The binder, an antibody Fv, covers a mostly helical surface near the N-terminus of aminoglycoside N(6')-acetyltransferase type 1. Every structure and outcome here is computed, and none is measured.

Target: METIHTATYLDLHELLPLFRDLWPDDEPTGLHQTLTEILSSNKFRIWVSRQDTTATGFIYVSIRYDYVEGADHSPTGFVEGIYVRPAFRKNGIAYRLLQAGEQWLREAGCRQIGSDMQFDNQMSFDFHHRAGFVEAGRLITFIKDL

Starting design: VH: EVQLVESGGGLVQPGKSLKLSCEASGFTFSGYLMHWVRQAPGRGLESVAYIDPNGDEAKYADAVKGRFTVSRDNAKNLLFLQMNILKSEDTAMYYCAREEPVLEYWGQGTMVTVSS VL: DIQMTQSPSSLPASLGDRVTINCQASQDTGSYFNWYQQKPGKAPKLLIYYDDSLADGVPSRFSGSGSGRDSSFTISSLESEDIGSYYCQQMSSSSVTFGPGTKLEIK

The two are predicted to dock like this:
């Protein structure tokens, strides 16, 4: 019943609502282009979880060569996003998605995987803790127009 | 400006073959998924096939699977539909369309008539 | 494969009317619904994508919604140039499917 598979262009239209649920500020047209670029790149990978034919969630990972907070190795894997539809949560789908991403990142030569979350997101904090992540730091960022 | 121009339609007997072409201009053709959609006279729209930007994967309607092949030549900005073993129910206007965000840009179509 | 239905199949309406067309997919694919207008002898024109986003240059009197297997398309105040056929559509990894269409006419 449950399947987890790498995404291709055929999955794009099922990924769109999942991405917008996770990042609701994205413009619809820009998101299609962004997904097309992700799916064509060897630095990124997406896995889709399905119940029968219905997409239930995804993980989006990257291989990063630049600085990652708390990392000792380059390249470093990074979870760019992970999402499971509310109706399908608490069934371990997010952990199985993470396992798929981790395996690909190991095969690509990454020895660590980073992730971040918004400070006040307790659900994301609990997931990362149970998945074996260790808090590497907290960031307050500033920007000034010149 | 995005332009899509279909060609290759015509009158053909059942069981024969026909190859449609779509010439694209005004955009980077290799960056987009492309579709063939048909419409029988007086009927609704029916998806026929689509193909990913690199030409690596394609999907077909059940009615045409095994008989039709979609392909692309990105160096020449051409999309193709090879139609084999044509049947009277394949009689339709055939449109080429570009996907982004969905089927926003369409050609004007080329008519295929399959008749004895 | 996904089957799509639309209701009504034919819709006579008066100028200024609020017009609603409904669409249903046979399964919840998790994908958005899109809506197209087709004038006689012309290629289809995209009106609404991703359930509720207006395509460029489409008047604000057009709107859409989607939830689960269902989608609704509305013209808030019918104008004479809105006559034509309207198709819902859904795209998924299993299929790209159009609804059977709704013919909108001035009565």
């Amino acid at each position: 019943m449950e399947t987890i598979h790498t995404a291709t262009y055929l999955d794009l239209h099922e990924l769109l609502p999942l991405f917008r649920d996770l990042w609701p500020d994205d413009e619809p047209t820009g998101l299609h282009q962004t997904l097309t670029e992700i799916l064509s790149s060897n630095k990124f990978r997406i896995w889709v979880s399905r119940q029968d034919t219905t997409a239930t969630g995804f993980i989006y990972v990257s291989i990063r060569y630049d600085y990652v907070e708390g990392a000792d190795h380059s390249p470093t894997g990074f979870v760019e996003g992970i999402y499971v539809r509310p109706a399908f949560r608490k069934n371990g789908i997010a952990y199985r998605l993470l396992q798929a991403g981790e395996q690909w990142l190991r095969e690509a030569g990454c020895r660590q995987i980073g992730s971040d979350m918004q400070f006040d997101n307790q659900m994301s904090f609990d997931f990362h803790h149970r998945a074996g992540f260790v808090e590497a730091g907290r960031l307050i960022t500033f920007i000034k127009d010149l | 400006e995005v332009q899509l121009v279909e060609s290759g339609g015509g009158l053909v007997q059942p069981g024969k073959s026909l190859k449609l072409s779509c010439e694209a201009s005004g955009f980077t053709f290799s960056g987009y998924l492309m579709h063939w959609v048909r419409q029988a006279p007086g009927r609704g729209l029916e998806s026929v096939a689509y193909i990913d930007p690199n030409g690596d994967e394609a999907k077909y309607a059940d009615a045409v699977k095994g008989r039709f092949t979609v392909s692309r030549d990105n160096a020449k900005n051409l999309l193709f539909l090879q139609m084999n073993i044509l049947k009277s129910e394949d009689t339709a206007m055939y449109y080429c369309a570009r996907e982004e965000p969905v089927l926003e840009y369409w050609g004007q179509g080329t008519m295929v008539t399959v008749s004895s | 494969d996904i089957q799509m239905t639309q209701s009504p199949s034919s819709l006579p309406a008066s100028l200024g009317d609020r017009v609603t067309i409904n669409c249903q997919a046979s399964q919840d694919t998790g994908s958005y619904f899109n809506w197209y207008q087709q004038k006689p002898g012309k290629a289809p024109k995209l009106l609404i994508y991703y359930d509720d986003s207006l395509a460029d240059g489409v008047p604000s009197r057009f709107s859409g919604s989607g939830s689960g297997r269902d989608s609704s398309f509305t013209i808030s105040s019918l104008e004479s140039e809105d006559i034509g056929s309207y198709y819902c559509q859904q795209m998924s990894s299993s299929s790209v499917t159009f609804g059977p269409g709704t013919k909108l006419e001035i009565k």

The covered patch runs from target T8 to R20, with a second stretch from P28 to Q33 and R50 on a nearby strand. Binder residues are marked heavy-chain or light-chain and numbered sequentially along each chain.

## Candidate 1: two central loops

What happens with heavy-chain E99S and light-chain Y50Q? The CDR-H3 glutamate hydrogen-bonds to target H13 and H32, while the CDR-L2 tyrosine rests on L16 and P28.

Prediction: This is a far poorer predicted binder than the start, with no reliable placement on the target. Serine's shorter reach, the lost aromatic ring or both could be responsible.

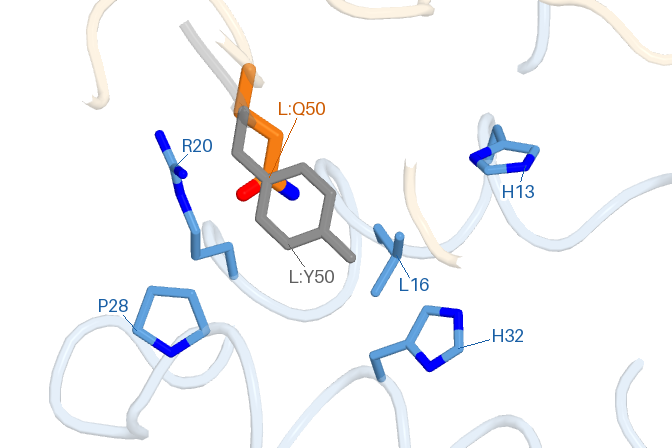
Light-chain Y50Q near target L16, R20 and P28, with the old side chain gray, the new one orange and target residues blue. These views use one predicted model apiece and draw its polar contacts as dashes; the text counts only contacts that most of the models share.

## Candidate 2: CDR-L2

Does light-chain S53N matter? The serine only grazes target R20 and P28.

Prediction: Expected binding is about unchanged, so the starting design stays. Asparagine makes no lasting target contact, suggesting that this position contributes little.

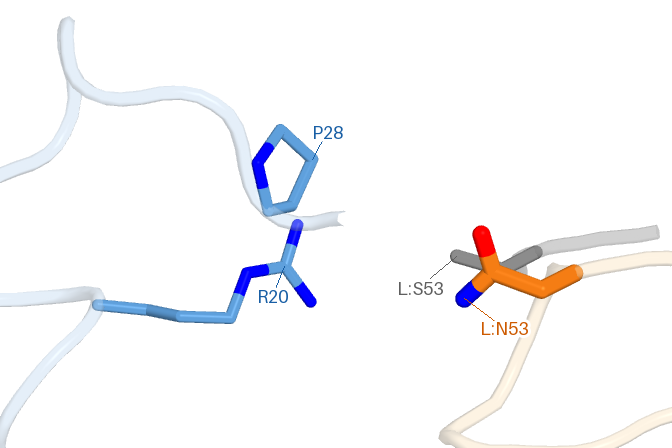
Light-chain S53N beside target R20 and P28.

## Candidate 3: larger rings

How do heavy-chain D52W and light-chain M91Y fare? The CDR-H2 aspartate lies against target Y9, and the CDR-L3 methionine against H13.

Prediction: The pair is expected to hurt. Tryptophan reaches target Y9 and L12, and tyrosine keeps H13. However, heavy-chain L33 and P53 lose Y9, and heavy-chain Y50 loses L10. The added bulk may displace its neighbors, though neither replacement can be blamed alone.

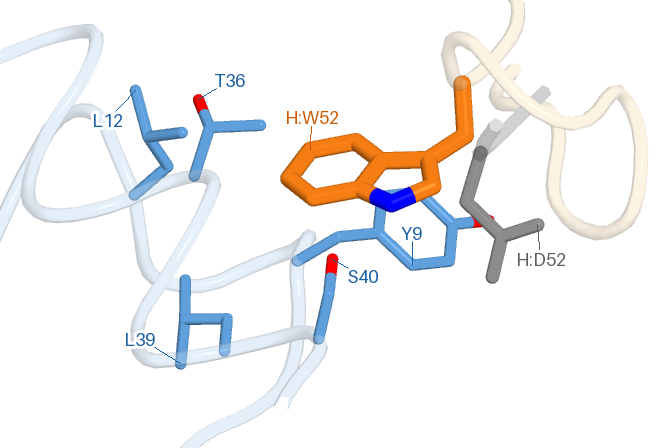
Heavy-chain D52W with target residues including Y9 and L12.

## Candidate 4: CDR-H3

What does heavy-chain P101S do? The proline's backbone hydrogen-bonds to target H32.

Prediction: This is an equally good predicted binder, and it is not carried forward. Serine bonds to target T29, while the backbone of heavy-chain E100 takes over the bond to H32. The loop seems to trade comparable contacts.

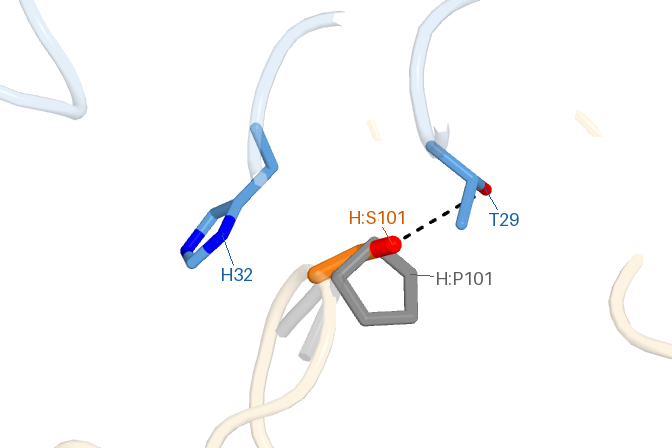
Heavy-chain P101S near target T29 and H32.

## Candidate 5: isoleucine in CDR-L1

What about light-chain S31I? The serine brushes target H13, E14 and P17.

Prediction: The candidate is a poorer predicted binder. Isoleucine finds no steady partner, light-chain Y32 stops packing against target R20, and light-chain S93 loses its backbone bond to L10. A bulky, nonpolar group may fit badly beside this partly charged surface.

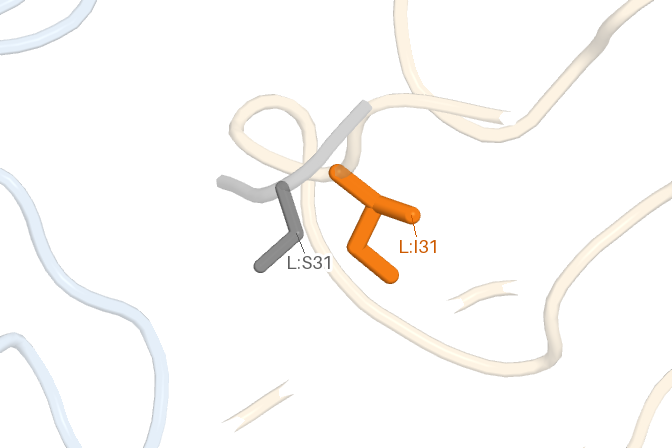
Light-chain S31I, with the old binder laid onto the new pose and no target residue close enough to draw.

## Candidate 6: threonine in CDR-L1

How does light-chain S31T compare, replacing the same serine at the fringe of target H13, E14 and P17?

Prediction: It is expected to help, and becomes the best design so far. Threonine settles against target H13 and E14, and heavy-chain E57 gains L10, although light-chain S93 gives up its backbone bonds to L10 and E14. Threonine branches as isoleucine does but is smaller and keeps a hydroxyl, which probably lets it add packing in a polar setting.

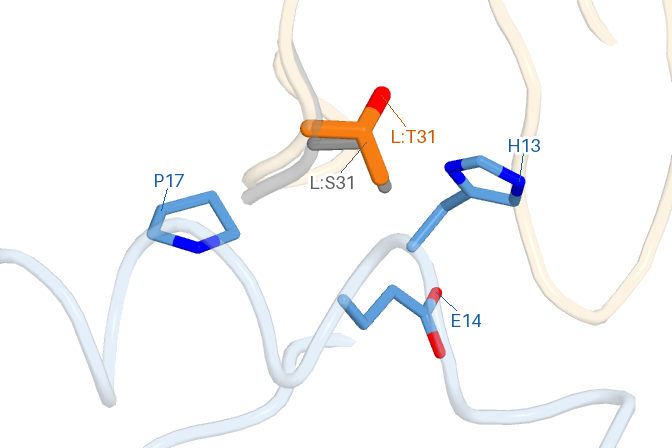
Light-chain S31T with target H13, E14 and P17.

## Candidate 7: two tyrosines

What follows from light-chain Y32H and Y49Q? The first tyrosine, in CDR-L1, covers target L16, P17 and R20 and hydrogen-bonds to R20. The second, in the framework, bonds to T29.

Prediction: Together they are expected to hurt badly, and no trustworthy complex emerges. Smaller side chains may fail to span these contacts, but their separate effects are unknown.

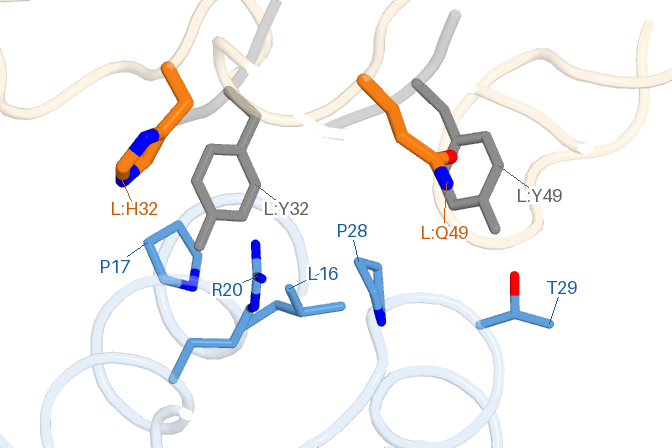
Light-chain Y32H and Y49Q near target L16, P17, R20, P28 and T29.

## Candidate 8: methionine in CDR-H3

Where does heavy-chain V102M lead? The valine makes only glancing contact with target H13.

Prediction: The result is a poorer predicted binder. Methionine now presses against H13, but light-chain T31 loses its contact there. The longer side chain may be competing for a histidine that is already well surrounded.

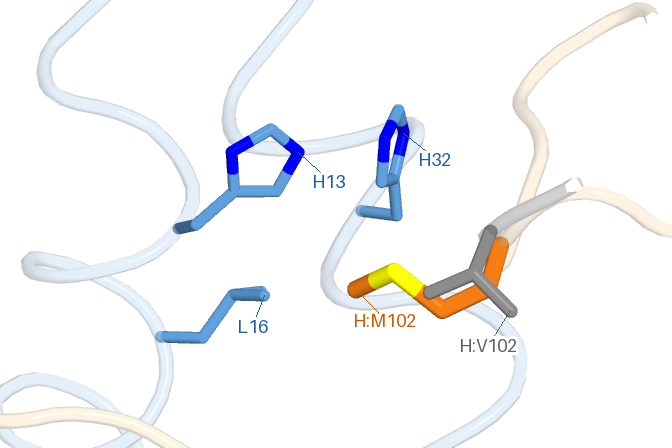
Heavy-chain V102M with target H13, L16 and H32.

## Candidate 9: exchanging charges

What do heavy-chain E57L and light-chain Y32D bring? The CDR-H2 glutamate bonds to target T8 and contacts L10. The tyrosine spans L16, P17 and R20.

Prediction: This combination is expected to hurt. Leucine keeps only packing with T8, and aspartate forms a salt bridge with R20 but leaves L16 and P17. Losses at either site could outweigh the new charge pair.

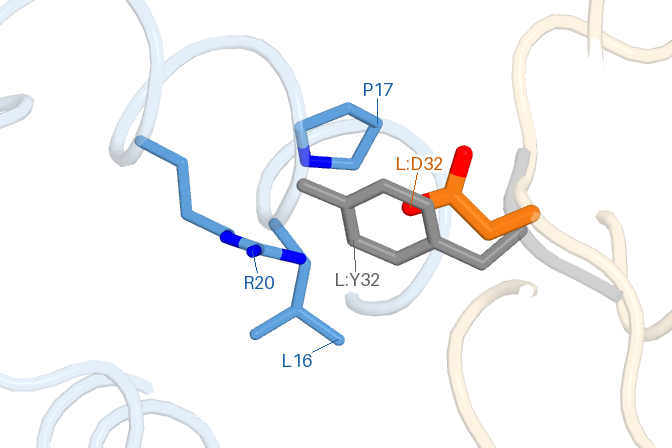
Light-chain Y32D beside target L16, P17 and R20.

## Candidate 10: tyrosine and glycine

What is the effect of heavy-chain P101Y with light-chain Y32G? The proline's backbone bonds to target H32, and the tyrosine lies across L16, P17 and R20.

Prediction: A much poorer predicted binder results, with no dependable binding geometry. Glycine removes the whole contact ring, and the new tyrosine might crowd CDR-H3. Either could explain it.

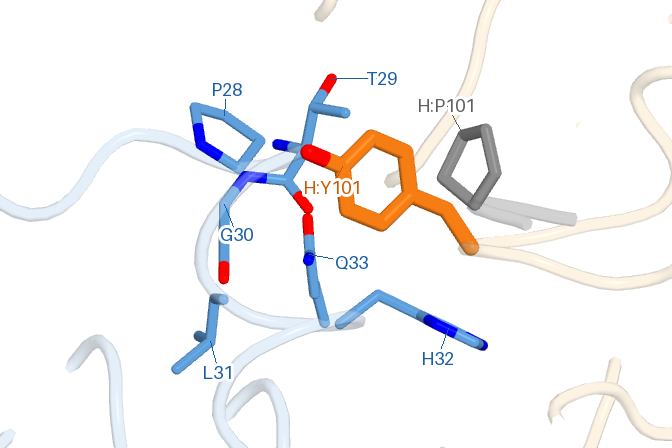
Heavy-chain P101Y near target T29, H32 and Q33, with the variant laid onto the earlier design's pose.

## Candidate 11: around the histidines

How do heavy-chain E99Y and light-chain T31L perform? The glutamate bonds to and lies against target H13 and H32, while the threonine touches H13 and E14.

Prediction: They are expected to hurt severely, and the binder's position becomes uncertain. Both put larger, more hydrophobic groups near H13, so crowding or lost hydrogen bonds are plausible causes.

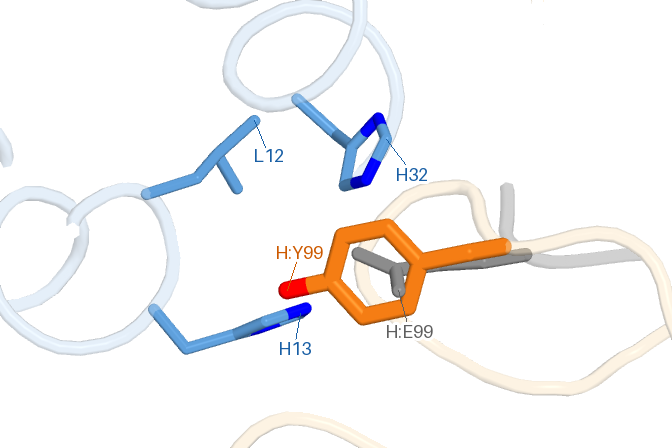
Heavy-chain E99Y near target L12, H13 and H32, with the variant laid onto the earlier design's pose.

## Candidate 12: glutamate in CDR-L1

What does light-chain Y32E do on its own? The tyrosine contacts target L16 and P17 and bonds to R20.

Prediction: It gives a poorer predicted binder. Glutamate makes a salt bridge with R20 but gives up L16 and P17. This single replacement suggests that the ring's broad coverage is worth more than a charge pair, consistent with the histidine, aspartate and glycine candidates.

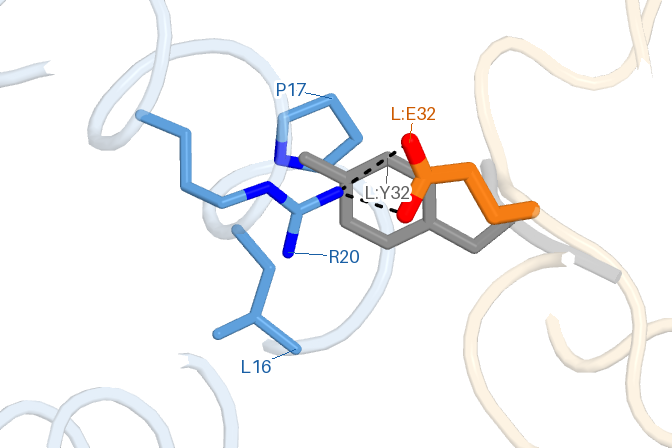
Light-chain Y32E facing target L16, P17 and R20.

## Candidate 13: valine in CDR-L2

What comes of light-chain Y50V, where the tyrosine sits against target L16 and P28?

Prediction: Valine is expected to hurt greatly. It retains P28 and picks up R20, including a backbone hydrogen bond, but loses L16. Heavy-chain E99 and light-chain T31 also stop packing against target H13. Tyrosine's size probably helps seat the wider interface, which would fit the Y50Q candidate too.

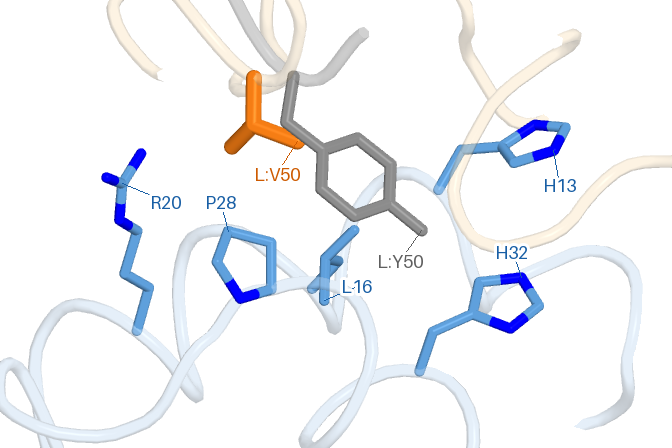
Light-chain Y50V with target L16, R20 and P28.

## Candidate 14: CDR-H1

What changes with heavy-chain G31R and Y32K? The glycine skims target T36, and the tyrosine has no consistent target partner.

Prediction: The pair makes a better predicted binder and joins light-chain S31T in the best design so far. Neither new residue holds a target contact, so contacts do not explain the gain, and neither can take the credit alone.

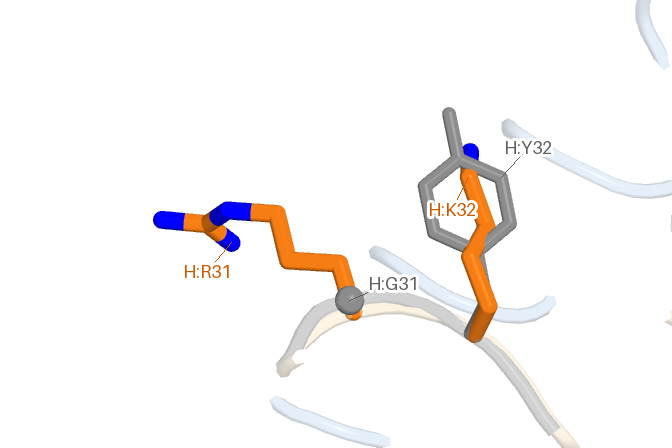
Heavy-chain G31R and Y32K, with no target residue close enough to draw.

## Candidate 15: CDR-L3

How do light-chain M91R and S92D turn out? The methionine leans on target H13, and the serine lightly touches L10 and E14.

Prediction: This is a far poorer predicted binder, and the pair is dropped. Arginine still meets H13 and aspartate grazes E14, but light-chain S93 loses its hydrogen bonds to target E14 and R50. An acid beside E14 or a positive charge against H13 may unsettle the loop.

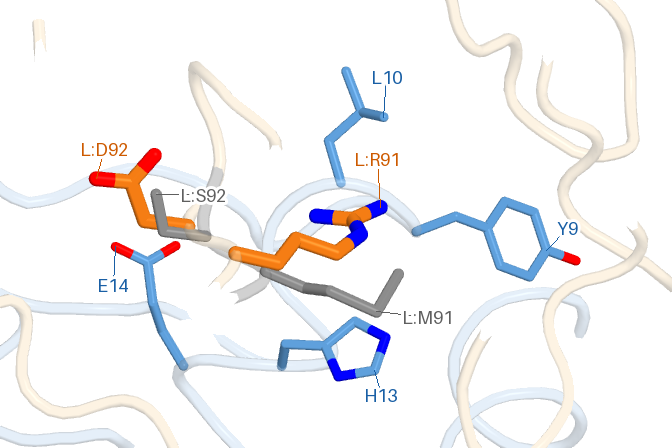
Light-chain M91R and S92D near target Y9, L10, H13 and E14.

## What this target wants

The best design overall is candidate 14, carrying light-chain S31T and heavy-chain G31R and Y32K. It is a better predicted binder than the start, with a moderately confident modelled interface.

Final design: VH: EVQLVESGGGLVQPGKSLKLSCEASGFTFSRKLMHWVRQAPGRGLESVAYIDPNGDEAKYADAVKGRFTVSRDNAKNLLFLQMNILKSEDTAMYYCAREEPVLEYWGQGTMVTVSS VL: DIQMTQSPSSLPASLGDRVTINCQASQDTGTYFNWYQQKPGKAPKLLIYYDDSLADGVPSRFSGSGSGRDSSFTISSLESEDIGSYYCQQMSSSSVTFGPGTKLEIK

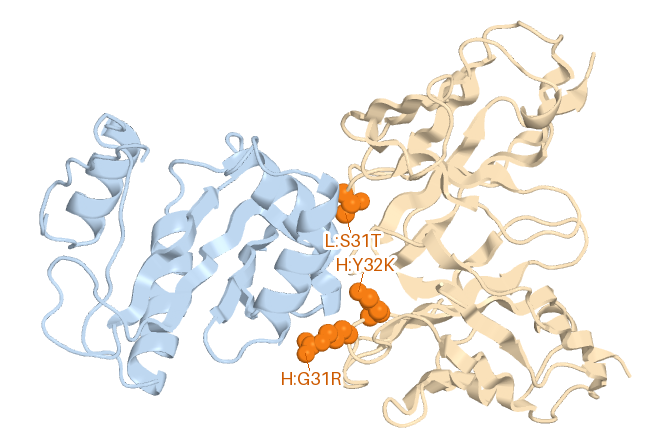
The final complex, with the target pale blue, the binder pale orange and side chains that differ from the start as orange spheres.

The predictions favor tyrosines at light-chain 32 and 50, covering target L16, P17, R20 and P28. Beside target H13 and E14, they favor a small polar threonine at light-chain 31. The basic pair at heavy-chain 31 and 32 is also favored, for unclear reasons.

Heavy-chain E99 bridges target H13 and H32, light-chain M91 supports H13, and light-chain S93 bonds to E14 and R50. Heavy-chain L33, Y50, D52, P53 and E57 enclose target T8, Y9 and L10. These look worth preserving, though they were changed only in pairs or not at all.

The predictions argue against shrinking the two light-chain tyrosines, trading ring coverage for a salt bridge with R20, adding bulk around H13, or introducing the tested charge pair in CDR-L3.